The target is a high-potential iron-sulfur protein from a Myxococcales bacterium.

Target sequence: MATVLIAPSALLGCGKKSLTCTDTAGLSADEVNMRTVLGYVDLSGDPAKPCSTCQLYKPAAPDQCGGCQIMKGPVHPAGTCKSWAKKA

Starting nanobody, numbered sequentially along the chain: DVQLVESGGGLVQPGGSLRLSCAASGRTVSILLMGWFRQAPGKAREFVVAINILGRTKDAVSLEGRFTISRDNAKNTVYLQINSLRPEDTAVYYCASGFRVDPDELPRESSYDYWGQGTLVTVSS

The predicted pose of the binder on its target:
């Protein structure tokens, strides 16, 4: 049995390194709780309301997690939360 | 995790003015949607006025601009200024808070996650 069994799933979708923005290492318990209270998710169930078009979104380099003006931690451009707001 | 305590209610005469206070704790009011609702005896609770984290306000058109919200971040308190009081303004006034930012959502009760106990305003006949 080879120990490279999970050899970094390089296969699947290959070009699709699924970006996830759920790593809250380094955040305090209160900062993590704020993400929960705002109902943050990496993928918006409403395609019209992703973080990438939200007034509060802090963009980052392409294919990287951005941020939010009112919530600490990584934010997926396709995500959303209760505070989503259309840009003025 | 947000607690709201209203104060300043009481008996006032028609034409008078009154300022209600809503002291918040748990989170700063500068990052909250803060709103005022009221409920007259036997009626549904109705939206009065709100201010979002961007400082944008929304008020109920039917109240003809007589109700103004303001925010004091140093005291972590919001105020409701009520002018030109009428007997129909008699109600319990509730402070509420949430996290919505979109102006179209500010009048909806479902946009508010935390509610105070209310303070009674009685406008004498």
């Amino acid at each position: 049995m080879a120990t490279v069994l999970i050899a970094p799933s390089a296969l699947l979708g290959c070009g699709k390194k699924s970006l996830t923005c759920t790593d809250t290492a380094g955040l305090s318990a209160d900062e993590v709780n704020m993400r929960t209270v705002l109902g943050y998710v990496d993928l918006s169930g409403d395609p019209a309301k992703p973080c990438s078009t939200c007034q509060l979104y802090k963009p980052a380099a392409p294919d990287q997690c951005g941020g939010c003006q009112i919530m600490k931690g990584p934010v997926h451009p396709a995500g959303t939360c209760k505070s989503w707001a259309k840009k003025a | 995790d947000v607690q709201l305590v209203e104060s300043g209610g009481g008996l006032v005469q028609p034409g008078g003015s009154l300022r209600l206070s809503c002291a918040a704790s748990g989170r700063t009011v500068s990052i909250l949607l803060m709103g005022w609702f009221r409920q007259a005896p036997g009626k549904a609770r109705e939206f009065v006025v709100a201010i979002n984290i961007l400082g944008r306000t929304k008020d109920a058109v039917s109240l003809e601009g007589r109700f103004t919200i303001s925010r004091d971040n140093a005291k972590n308190t919001v105020y409701l200024q009520i002018n030109s009081l009428r007997p129909e303004d008699t109600a319990v006034y509730y402070c509420a808070s949430g996290f919505r930012v979109d102006p179209d959502e500010l009048p909806r009760e479902s946009s508010y996650d935390y509610w105070g106990q209310g303070t009674l305003v009685t406008v004498s006949s």

All structures and binding outcomes here come from computed models of the complex, not from measurements.

What happens when the nanobody takes the swaps L54→T/D113→S?

Result: Predicted binding is weaker, and the starting design stays. In that design, L54 in CDR2 rests against target Q55, while D113 in CDR3 forms a salt bridge with target K82. The mutant cannot be placed reliably, and either lost bulk or lost charge could be responsible.

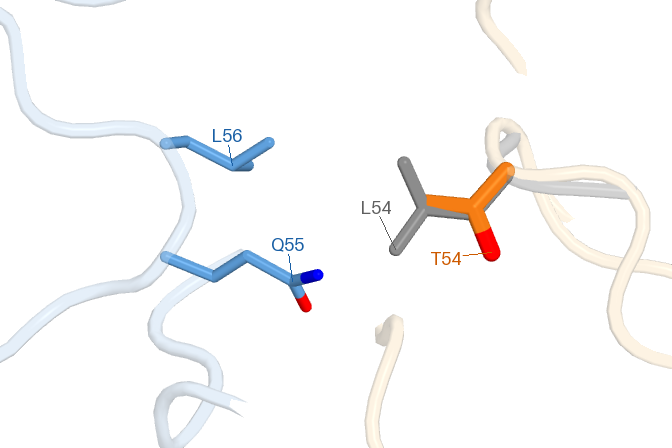
L54→T on the earlier pose near target Q55 and L56, with the old side chain gray, the new one orange and target residues blue. Dashes in these pictures mark polar contacts in a single prediction; the text counts only contacts that most of the models share.

How does R56→N/V101→I fare?

Result: The modelled interface deteriorates, so neither swap is kept. Binder R56 in CDR2 only grazes target A88, and V101 in CDR3 sits against target S83 and A85. Isoleucine may crowd that spot, but the mutant has no dependable pose to show it.

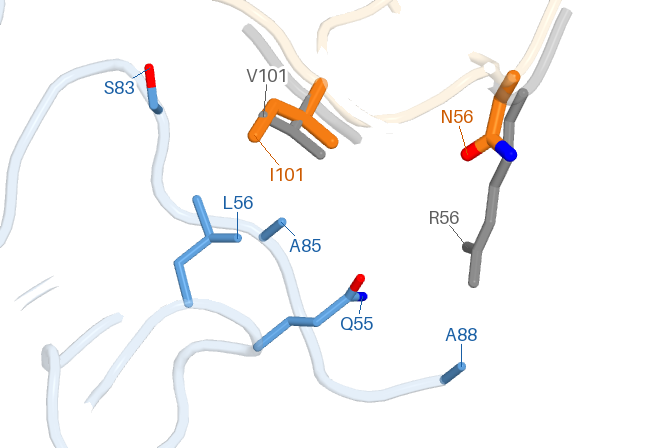
R56→N/V101→I near target S83, A85 and A88.

What about I53→K/F99→Y?

Result: Predicted binding is improved, and this becomes the best design so far. In CDR2, I53 lay against target L56 and I70, whereas lysine finds no lasting partner. In CDR3, Y99 retains phenylalanine's contacts with target V37 and L38 and its backbone hydrogen bond to S83, but trades M34 for K82.

The pose also shifts. Binder L32 replaces R27 against target M34, V101 moves from target S83 to L56, and D102 reaches target A85. This repacking may explain the gain, though neither swap can be credited alone.

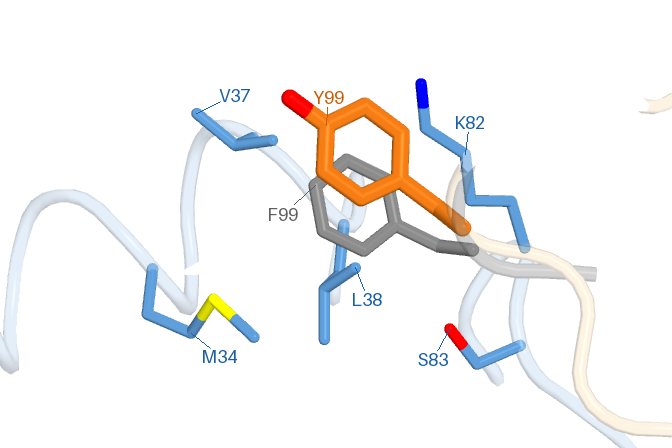
F99→Y among target M34, V37, L38, K82 and S83.

Where does Y99→F/V101→F lead?

Result: Predicted binding is much weaker, with no reliable pose, and the mutant is dropped. Y99 loses only its hydroxyl, but V101, lying against target L56 and A85, becomes a large ring. Since the starting design could be placed with F99, crowding at 101 is a plausible cause.

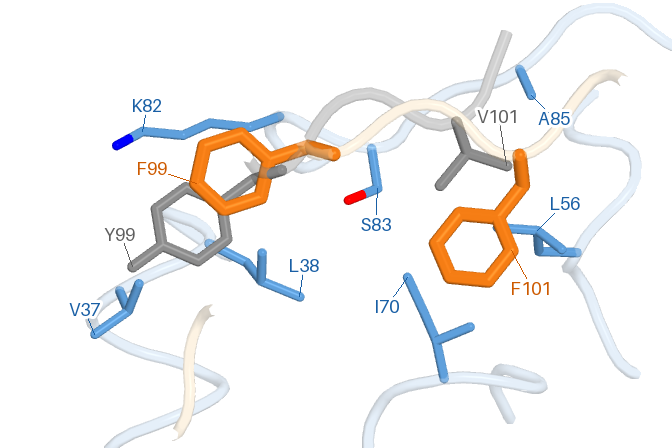
Y99→F/V101→F near target V37, L38, L56 and A85.

What follows from L54→G/Y99→I?

Result: The modelled interface deteriorates sharply, leaving the best design so far in place. Glycine removes the side chain that now meets target L56, and branched isoleucine replaces a flat ring spanning target V37, L38 and K82. Both could cost packing, and no convincing pose remains.

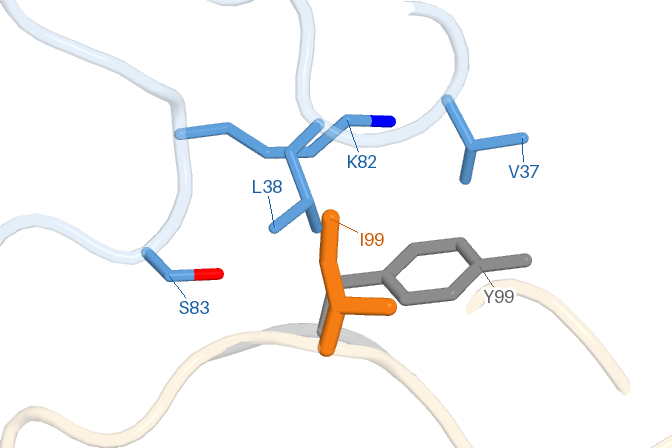
Y99→I on the earlier pose beside target V37, L38, K82 and S83.

And R27→N/Y99→F?

Result: Predicted binding is reduced, and the pair is set aside. In CDR1, N27 hydrogen-bonds to target N33, which arginine simply leaned on, and F99 keeps tyrosine's partners. Binder S30 gains target V37, but L32 loses target M34 and V101 loses target L56 and A85. Binder R100 also approaches target K49, another positive charge. These changes elsewhere seem to outweigh the new bond.

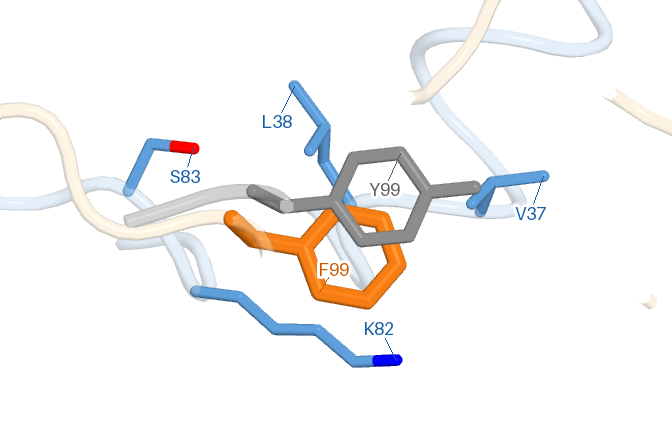
Y99→F beside target V37, L38, K82 and S83.

What does Y99→D/R100→Y do?

Result: This mutant's predicted binding is far weaker, so it is discarded. Aspartate brings a charge to the ring's place against target V37 and L38, where shedding water is probably costly. Tyrosine replaces the CDR3 arginine that hydrogen-bonds to the backbone of target K82. Without a trustworthy pose, the effects cannot be separated.

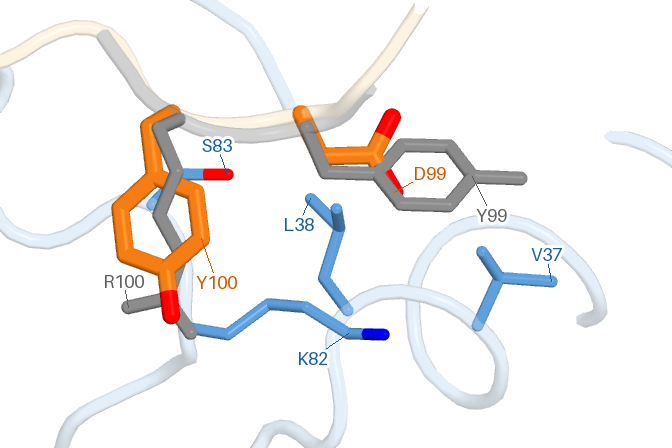
Y99→D/R100→Y on the earlier pose near target V37, L38 and K82.

How does the complex respond to R27→L/E105→S?

Result: Its modelled interface deteriorates greatly, and neither swap carries forward. Binder R27 rests on target N33, and E105 in CDR3 only brushes target K49. Both swaps remove a charge, but such modest contacts do not explain why the mutant has no clear pose.

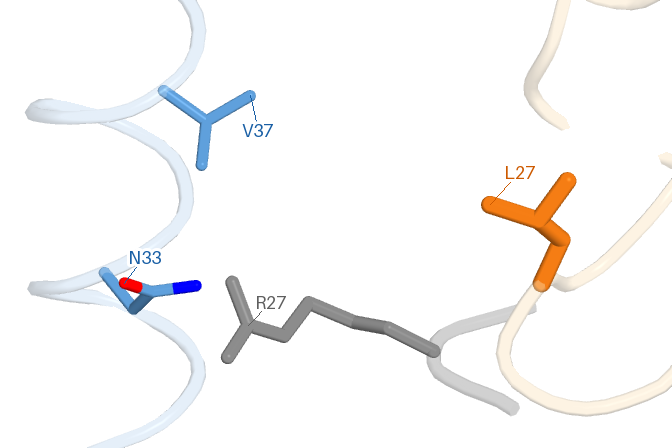
R27→L on the earlier pose near target N33 and V37.

What does R56→N/V101→I do with K53 and Y99 present?

Result: Predicted binding is stronger, making this the best design so far. Binder R56 skimmed target Q55, and asparagine makes no persistent contact. I101 keeps valine's partners, target L56 and A85, while binder R100 now also packs against target K82.

The same pair reduced predicted binding in the starting design. Perhaps the shifted pose gives isoleucine's extra carbon a hydrophobic surface to cover. The value of a swap can depend on the rest of the binder.

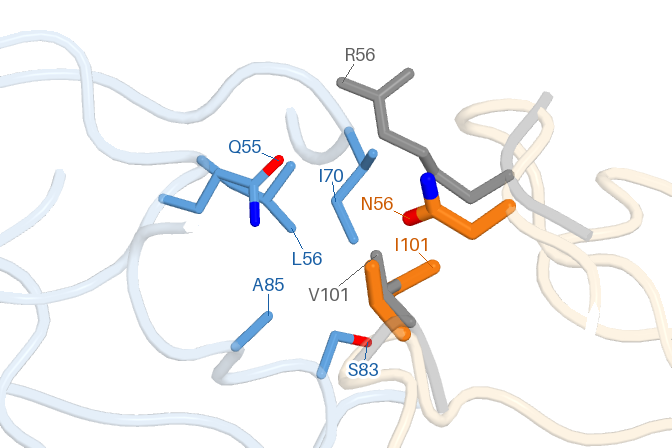
R56→N/V101→I near target Q55, L56 and A85.

What comes of Y99→L/R100→P?

Result: Predicted binding is greatly reduced, and the mutant is dropped with no settled pose. Leucine is hydrophobic but lacks the ring that lies against target V37 and L38. Proline removes arginine's packing and hydrogen bond with target K82, and may distort the loop beside position 99's backbone bond to target S83.

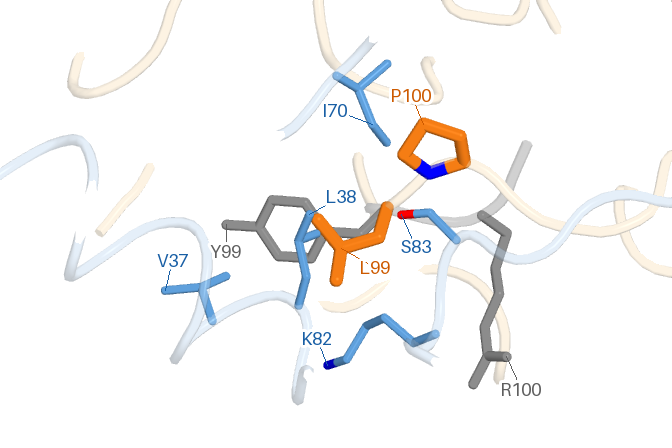
Y99→L/R100→P on the earlier pose near target V37, L38, K82 and S83.

How about L54→K/Y99→D?

Result: The modelled interface deteriorates severely, so the best design so far stands. Both swaps put charges against hydrophobic target residues, lysine by L56 and aspartate by V37 and L38. That mismatch may be why no reliable pose emerges.

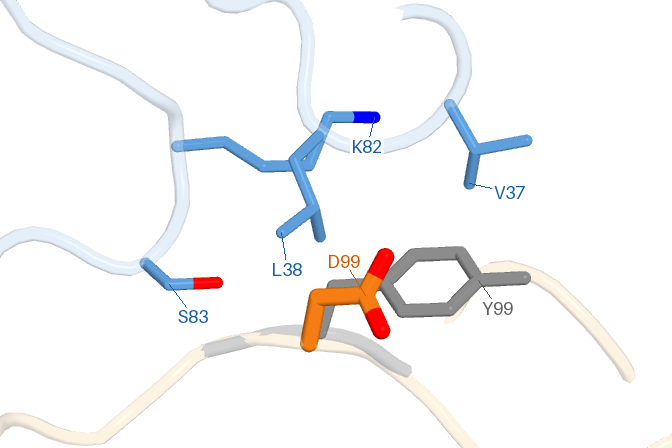
Y99→D on the earlier pose beside target V37, L38, K82 and S83.

What is the effect of I101→V/D104→G?

Result: Predicted binding is much reduced, and the swaps are not kept. Valine trims the side chain against target L56 and A85, while glycine removes a CDR3 salt bridge to target K86 and may loosen the loop. Earlier designs held a pose with valine and this mutant does not, which casts suspicion on D104→G.

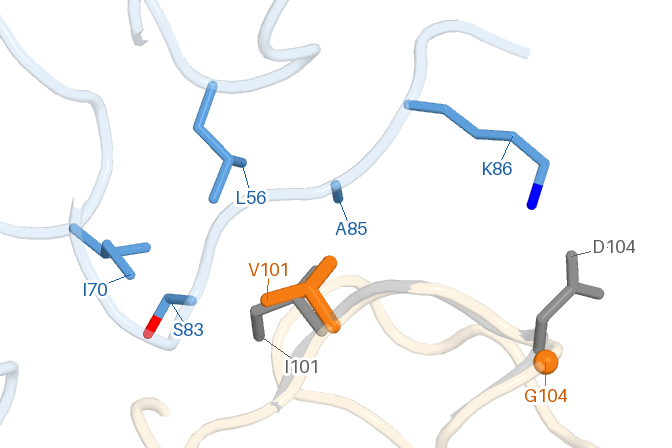
I101→V/D104→G on the earlier pose near target L56, A85 and K86.

Where does L54→Y/D113→G take us?

Result: To far weaker predicted binding and an uncertain pose, so neither swap stays. Tyrosine may be too bulky for leucine's place against target L56. Binder D113 now scarcely reaches target K82, so any harm from glycine may come through the shape of CDR3.

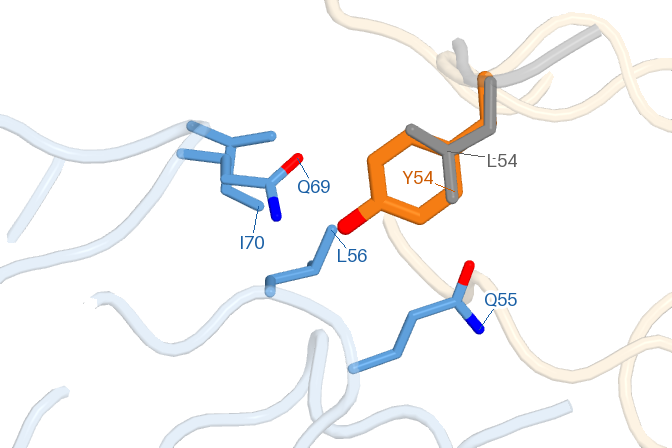
L54→Y on the earlier pose near target Q55, L56, Q69 and I70.

What happens with R27→P/D104→S?

Result: The modelled interface deteriorates markedly, and the mutant is set aside. In the best design so far, R27 forms a salt bridge with target D30, and D104 with target K86. Neither replacement holds a contact, and binder R100 stops packing against target K82. Losing both charge pairs is a likely explanation.

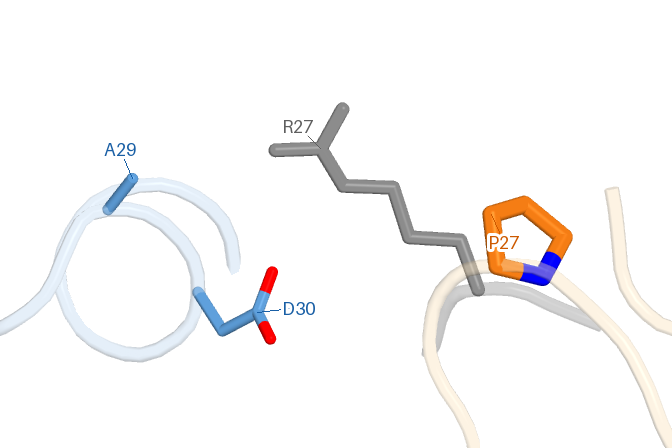
R27→P near target A29 and D30.

And R100→K/P103→I?

Result: Predicted binding is improved, giving a new best design so far. K100 preserves the hydrogen bond to the backbone of target K82, though not arginine's packing there. In CDR3, P103 had no steady partner, and isoleucine just reaches target K86. Binder L32 gains contact with target L38. Replacing proline may let the loop settle differently, but the contacts do not single out either swap.

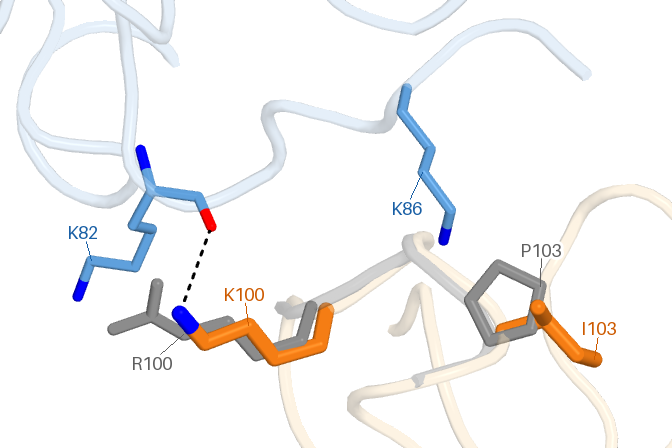
R100→K/P103→I near target K82 and K86.

What does L32→W/L54→F bring?

Result: Predicted binding is far weaker, and both leucines stay. L32 in CDR1 nestles among target M34, L38 and I70, and L54 meets target L56. The replacements are hydrophobic too, so their size or shape probably accounts for the lack of a reliable pose.

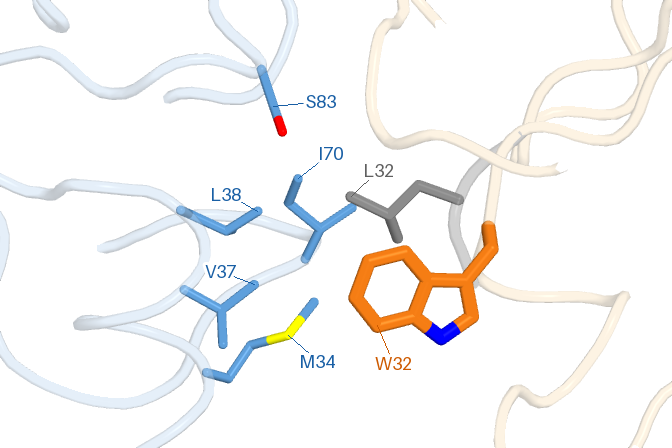
L32→W on the earlier pose among target M34, V37, L38 and I70.

The best design overall carries I53→K/R56→N/F99→Y/R100→K/V101→I/P103→I. Its predicted binding is much stronger than that of the starting design, with moderate confidence in the modelled interface.

Final sequence: DVQLVESGGGLVQPGGSLRLSCAASGRTVSILLMGWFRQAPGKAREFVVAINKLGNTKDAVSLEGRFTISRDNAKNTVYLQINSLRPEDTAVYYCASGYKIDIDELPRESSYDYWGQGTLVTVSS

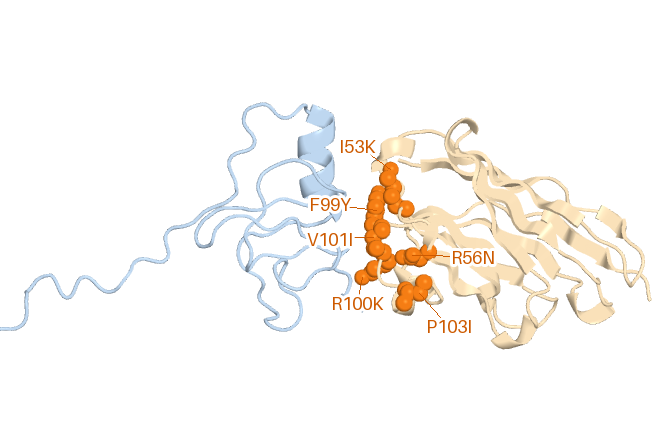
The final complex, with the target pale blue, the binder pale orange and side chains that differ from the start as orange spheres.

What does this target want from a binder? The predictions favor an aromatic ring at binder position 99, tyrosine in the best design, lying against target V37, L38 and K82 while its backbone bonds to S83. Around it they favor medium-sized aliphatic side chains: L32 against target M34, L38 and I70, L54 against target L56, and I101 against target L56 and A85. Binder S30 adds contact with target M34.

Polar contacts complete the modelled interface. Lysine or arginine at binder position 100 hydrogen-bonds to the backbone of target K82, and binder D102 and D104 form salt bridges with target K86.

The predictions disfavor large rings at binder positions 32, 54 and 101, nonaromatic residues at 99, tyrosine or proline at 100, and loss of the charge at 104. Every mutant that replaced R27, L54 or D113 also had weaker predicted binding. Because swaps always came in pairs, these preferences are inferences, and they may change when the pose does.